Tuning a minibinder against a GIY-YIG domain protein

The target was a GIY-YIG domain-containing protein from Rhodobacterales, possibly one domain of a longer chain: MSIYHLVIRSSQNCDMTHFVYIMASRPNGAIYIGRTRDLHSRVQHHRDGRSVHTAKYKIKTLVWFETHDDFDTSLRRERAIKRWRRAWKNQLIHTANPHWQDITIHIPV

The starting design was a 93-residue minibinder: MTEKEKYKYYYNKIIEVLKKKKIKFKEFKEKDSAMIKFEIDEKKYLINIAYEKINGKRKVTFFLSAKKDGSTSNRLSEEEVKELLKILEKYEQ

Modelled complex:
Amino acid sequence: MSIYHLVIRSSQNCDMTHFVYIMASRPNGAIYIGRTRDLHSRVQHHRDGRSVHTAKYKIKTLVWFETHDDFDTSLRRERAIKRWRRAWKNQLIHTANPHWQDITIHIPV
Amino acid sequence: MTEKEKYKYYYNKIIEVLKKKKIKFKEFKEKDSAMIKFEIDEKKYLINIAYEKINGKRKVTFFLSAKKDGSTSNRLSEEEVKELLKILEKYEQ
Repeated sequence: MSIYHLVIRSSQNCDMTHFVYIMASRPNGAIYIGRTRDLHSRVQHHRDGRSVHTAKYKIKTLVWFETHDDFDTSLRRERAIKRWRRAWKNQLIHTANPHWQDITIHIPV
Repeated sequence: MTEKEKYKYYYNKIIEVLKKKKIKFKEFKEKDSAMIKFEIDEKKYLINIAYEKINGKRKVTFFLSAKKDGSTSNRLSEEEVKELLKILEKYEQ
């Protein structure tokens, strides 16, 4: 059994999914950390320039996300990641997505 | 086991297994959290262990990130951490 199955759970397709996510302007560029219940819609809002901060810094690429079973866990995770040094945020992104590719196609349905 | 003891136990256990199996790794540690990056068969993984306050109580949480084409991170239960350790213990160079 591979380690990969621990990153992607087959049973995470539920109504209670909460996402913590990271958007970026370019590899190693400006980043935005957010939380949402509807990641597809939220990413589109950022791309459309409907968020002042991400529009200002041209932050339009989804580069990382994490699923959570409840609101409290997702909120605390978002807050924790926001407080990390930039180097830790970069390590998180680089490990999962070394080329900072857009991963919108991988958002669970 | 207290949550502080659980943090120390799993942190130390993960490091011990990585060393025993000669798995290449690098760690980044702060007061209440750690990141351990490790590599198996040229695939990189990151486990993040956090000791944080949730609803007024300190709890240990575990997160695993891995490369996939546009990959993700997932929170691990304690049972899933034990499963990860079993997988690592079986690893052959």

All structures and binding changes here were predicted by computation, and none was confirmed by measurement.

The binder's first two strands lay against target W84, W88 and Q91, its middle strands reached target E66, H68, R76 and R77, and its second helix covered target I3 and L6. Each variant was built on the best design so far, called the parent. Substitutions always refer to the binder.

1. The first variant combined M35->L and F63->Y. M35 had packed on target W84 and W88, and F63 on target E66, H68 and R77. Predicted binding was better, and this became the parent. Both new residues kept those partners. Tyrosine's hydroxyl may suit that polar patch, and leucine the tryptophans, but their contributions were not separated.

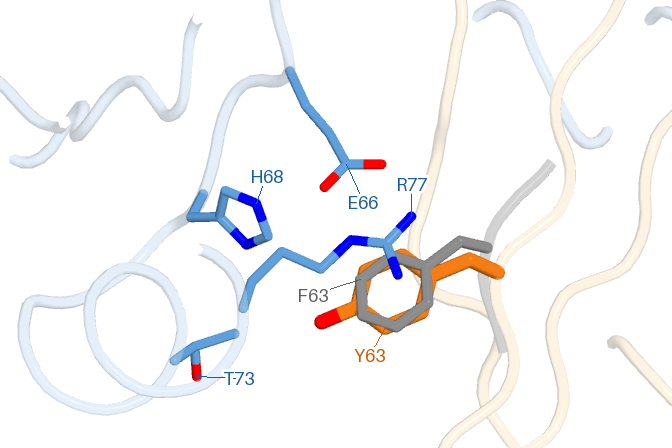
F63->Y beside target E66, H68, T73 and R77, with the old side chain gray, the new one orange and target residues blue. Throughout, dashed lines are the polar contacts of just the one model drawn; the text follows the consensus of the predictions, so the two can differ.

2. F28->I and Y45->L replaced rings that touched target W88 and Q91, and target I3, respectively. The pair appeared strongly unfavorable to predicted binding. I28 no longer reached Q91, L45 kept I3, and binder L35 lost target W84. The smaller side chains probably covered less surface.

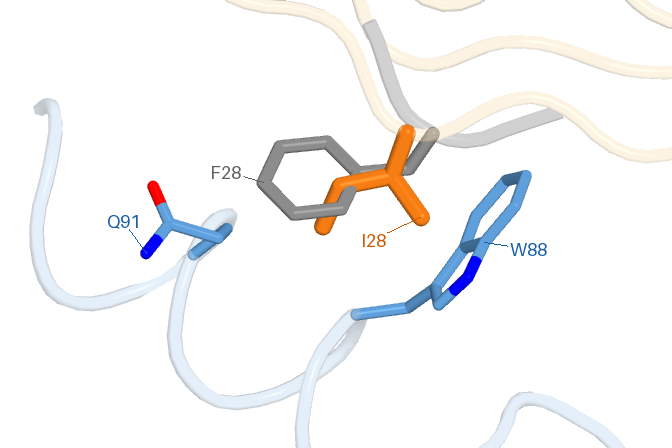
F28->I with target W88 and Q91.

3. Y45->I came with K53->D. Y45 rested on target I3, while K53 only grazed target R76. The result was a predicted loss of affinity. I45 hardly reached I3, and D53 formed no salt bridge with R76. A short, branched side chain may fill position 45 less well than a ring.

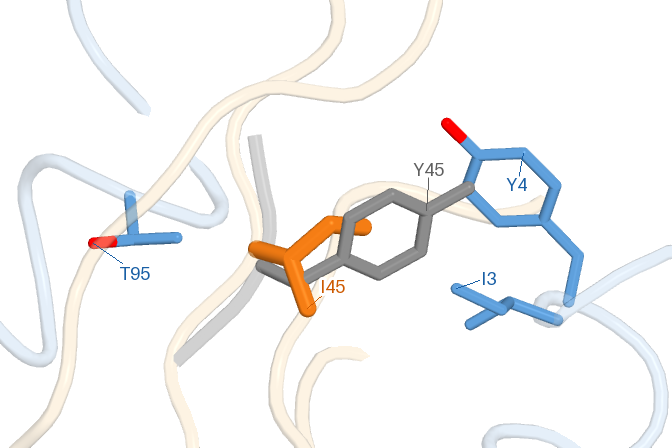
Y45->I with target I3, Y4 and T95.

4. Y63->F removed the hydroxyl from the ring lying on target E66, H68 and R77, and S71->T altered a residue that skimmed target F65. The variant was computed to be worse than the parent. Both positions kept their partners, though binder K37 lost a hydrogen bond to target H94. This fitted a preference for tyrosine at 63 without proving it.

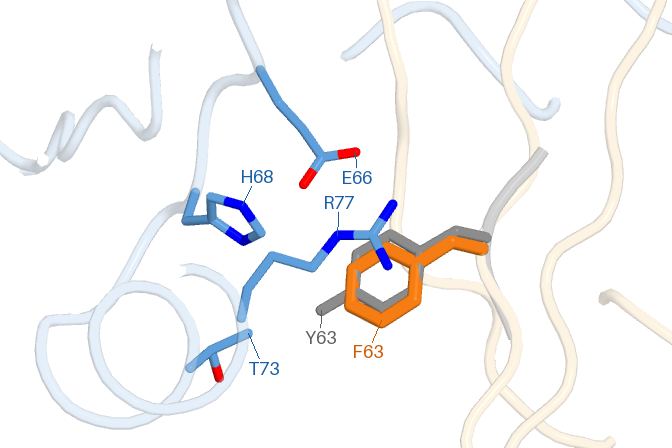
Y63->F with target E66, H68, T73 and R77.

5. N55->R and L64->R replaced a hydrogen bond partner of target D72 and a leucine packed on target L6 and V7. In the model, they were very unfavorable to binding. R55 made a salt bridge with D72, but R64 lost L6, and several nearby contacts disappeared. Putting a charge on that hydrophobic patch likely cost more than the bridge returned.

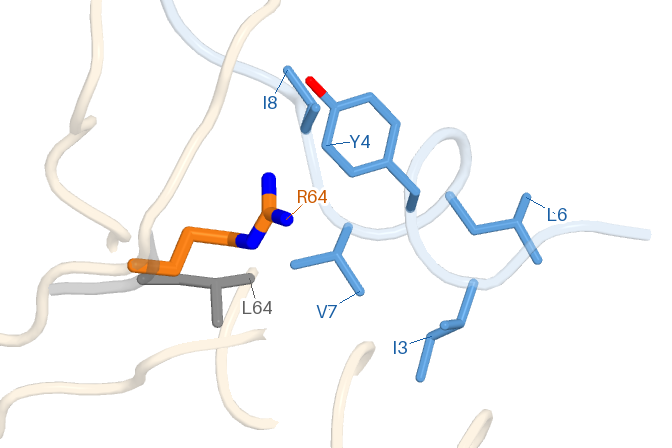
L64->R with target I3, Y4, L6, V7 and I8.

6. N48->D was paired with I54->V. N48 hydrogen-bonded to target R77 and packed on target W84, and I54 lay against target R76. Predicted affinity fell sharply. No reliable bound arrangement emerged, so contacts could not explain why. Aspartate may look attractive beside arginine, but partly burying its charge can be costly.

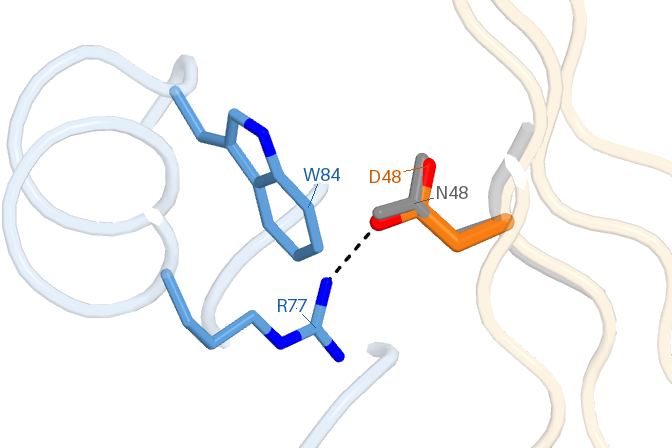
N48->D with target R77 and W84.

7. D69->E and I87->V changed a loop residue whose backbone hydrogen-bonded to target H106 and a helix residue touching target M1 and I3. Modelled binding was about equivalent, and the parent stayed. E69 still touched H106 without the hydrogen bond, and V87 kept only I3. The lost contacts seemed to matter little.

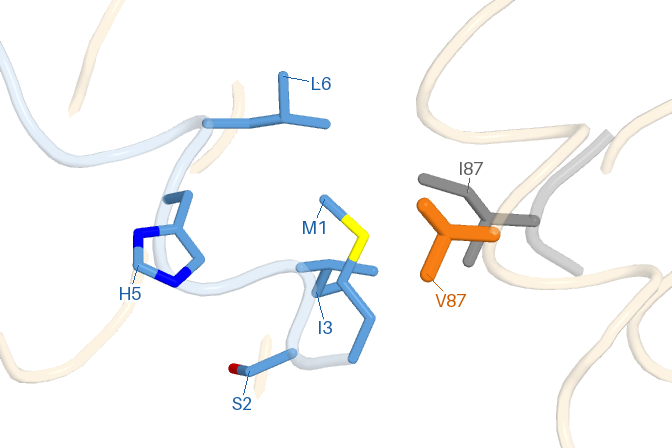
I87->V with target M1, S2, I3, H5 and L6.

8. A34->E and Y63->D put acids in place of an alanine at the fringe of target W88 and the ring on target E66, H68 and R77. The combination was predicted to be highly unfavorable. The complex could not be modelled with confidence. Losing the ring and placing a negative charge near E66 were plausible causes.

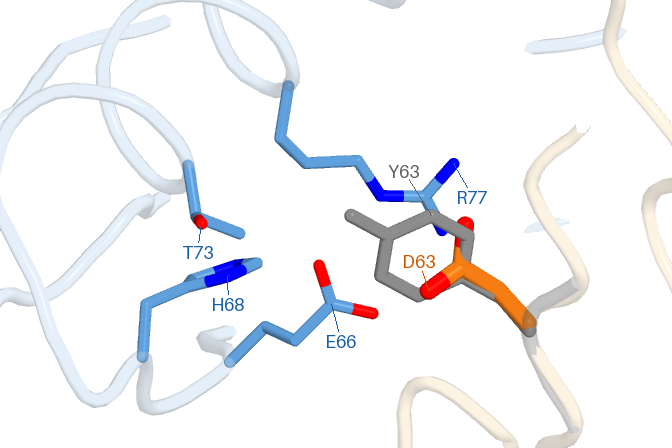
Y63->D, laid onto the parent's pose, with target E66, H68, T73 and R77.

9. L46->V shortened a side chain packed on target L92 and T95, while K53->M changed one with little hold on target R76. A large affinity loss was predicted. With no trustworthy placement of the binder, the cause stayed open, though valine may have been too short to reach that helix.

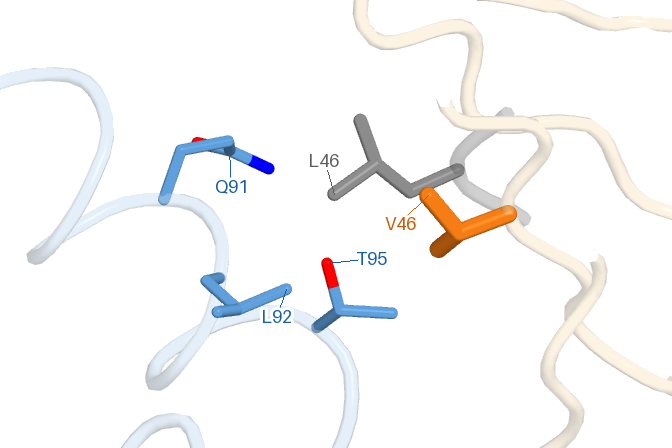
L46->V with target Q91, L92 and T95.

10. E30->H accompanied Y63->E. E30 formed a salt bridge with target R85 and touched target W88, and Y63 covered target E66, H68 and R77. Computed binding was far worse than the parent's. The binding geometry was uncertain here too. As with aspartate, an acid at 63 may have been a poor neighbor for E66.

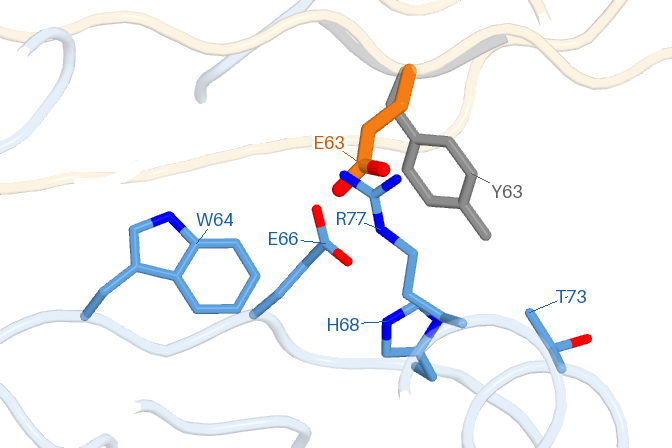
Y63->E, laid onto the parent's pose, with target W64, E66, H68, T73 and R77.

11. Y45->F and S71->Q changed the ring on target I3 and the serine brushing target F65. Together they proved favorable to predicted binding, and the variant became the parent. F45 packed on both I3 and target Y4, binder K43 also reached Y4, and Q71 hydrogen-bonded to target T67. Broader ring packing, glutamine's longer reach or both could account for the gain.

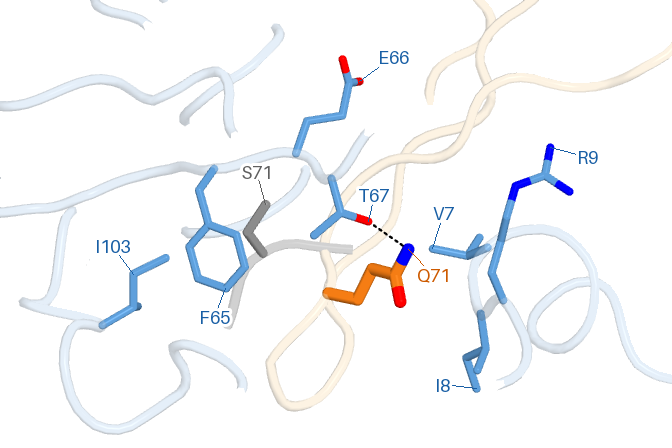
S71->Q with target residues including F65, E66, T67 and I103.

12. S33->E and N48->T replaced a serine on target W88 and the asparagine touching target R77 and W84. Predicted affinity dropped steeply. E33 added a hydrogen bond to W84, whereas T48 kept W84 but lost the bond to R77. That missing bond was the likelier culprit.

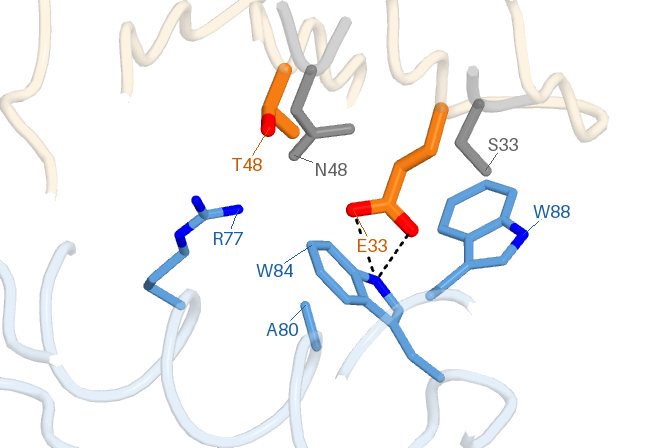
S33->E and N48->T with target R77, A80, W84 and W88.

13. Y63->F, on the ring facing target E66, H68 and R77, was tried with R75->P, which removed a positive charge near target R76. The prediction was much worse than for the parent. F63 kept its partners, P75 made scant contact with target R9, and binder N74 lost its hydrogen bond to R9. Proline may have distorted the strand, outweighing any relief from charge repulsion.

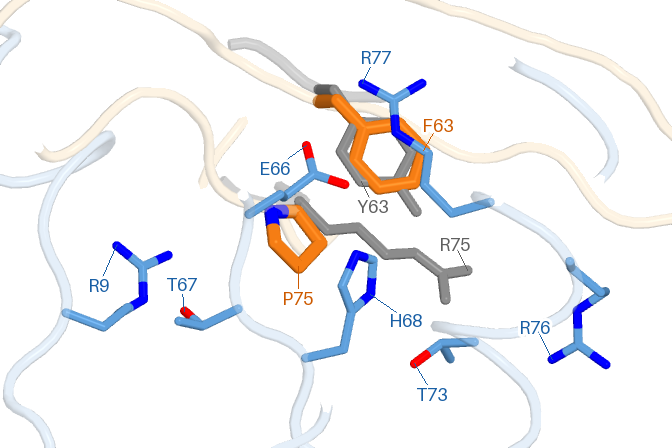
Y63->F and R75->P with target residues including R9, E66, H68, R76 and R77.

14. S33->E, at the serine on target W88, was next combined with T72->F. T72 hydrogen-bonded to the backbone of target F65 and touched target A96. The pair seemed inconsequential for predicted binding and was not kept. E33 again bonded to target W84, while F72 traded its old contacts for target V7 and I8. This cast further suspicion on N48->T in variant 12, although offsetting effects here remained possible.

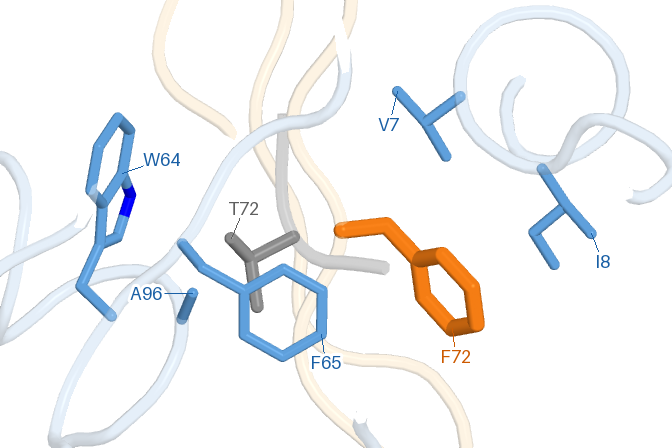
T72->F with target V7, I8, W64, F65 and A96.

15. Y63->F was joined by S65->G. Y63 sat on target E66, H68 and R77, and S65 lightly touched target L92 and T95. The computed affinity loss was large. F63 lost H68, and G65 retained only a faint contact with T95. Glycine may have loosened the strand, and the missing hydroxyl at 63 may also have contributed.

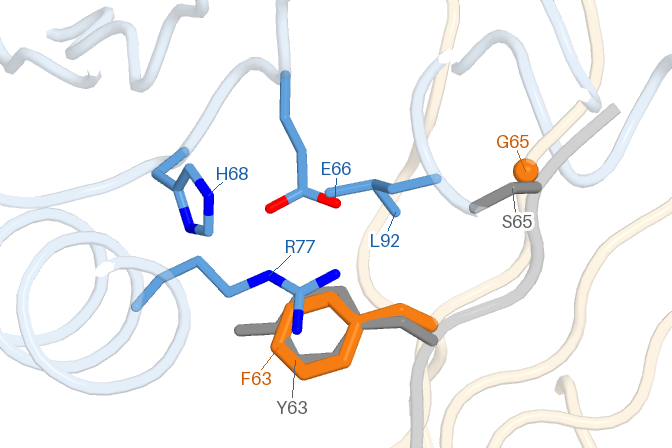
Y63->F and S65->G with target E66, H68, R77 and L92.

16. A66->G was combined with T72->F. A66 packed on target Y4, and T72 contacted target F65 and A96. Predicted binding was better, making this the new parent. G66 gave up Y4, while F72 settled on Y4 and target V7. Binder K67 gained a backbone hydrogen bond to Y4, and binder Q71 bonded to the backbone of F65, although binder N74 lost its hydrogen bonds. Removing the methyl group may have made room for the ring, but A66->G was never tested alone.

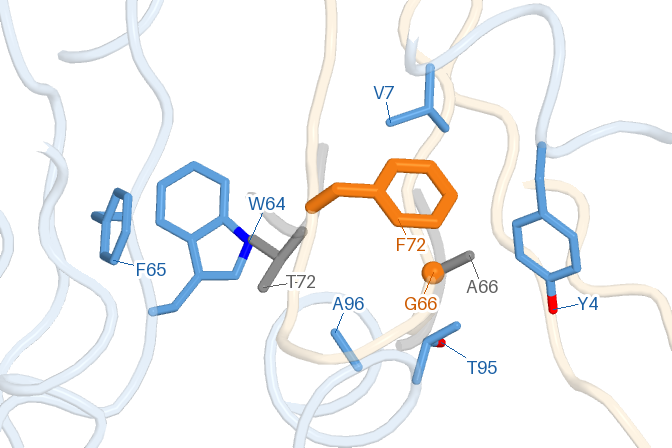
T72->F and A66->G with target Y4, V7, W64, F65, T95 and A96.

17. E30->G removed the salt bridge to target R85 and the packing on target W88, and K44->Q changed a residue at the margin of target H94 and T95. Predicted affinity was roughly unchanged, so the parent stayed. Both new residues made only glancing contact, but the backbone of binder K29 gained a hydrogen bond to R85, perhaps compensating.

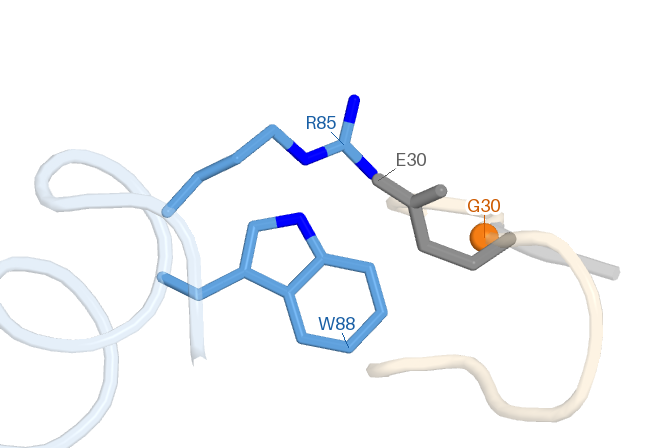
E30->G with target R85 and W88.

The best design was variant 16, carrying M35->L, F63->Y, Y45->F, S71->Q, A66->G and T72->F. It had a confidently modelled interface and was predicted to bind far better than the start: MTEKEKYKYYYNKIIEVLKKKKIKFKEFKEKDSALIKFEIDEKKFLINIAYEKINGKRKVTFYLSGKKDGQFSNRLSEEEVKELLKILEKYEQ

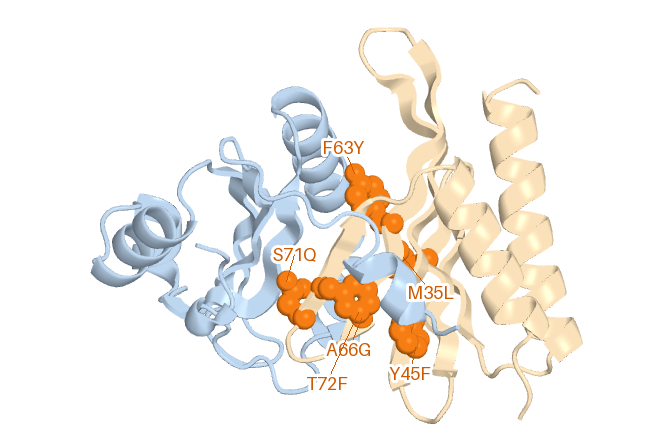
The final complex, with the target pale blue, the binder pale orange and side chains that differ from the start as orange spheres.

Because substitutions came in pairs, preferences at single positions remained inferences. The predictions favored hydrophobic cover for target I3, Y4, L6 and V7, supplied by binder F45, L84, I87 and F72, the last together with glycine at 66. Along the target's W84 to T95 stretch, they favored a ring at binder 28 and leucines at 35 and 46. The polar patch around target E66, H68 and R77 was best served by binder Y63 and N48, with Q71 reaching the neighboring target backbone. Binder positions 30, 44, 69 and 87 appeared more forgiving.

The predictions argued against acids at binder 63, arginine at 64, aspartate or threonine at 48, proline at 75, glycine at 65, and smaller aliphatic side chains at 28, 45 or 46. Well-fitted rings and neutral hydrogen-bonding side chains generally fared better than added charge.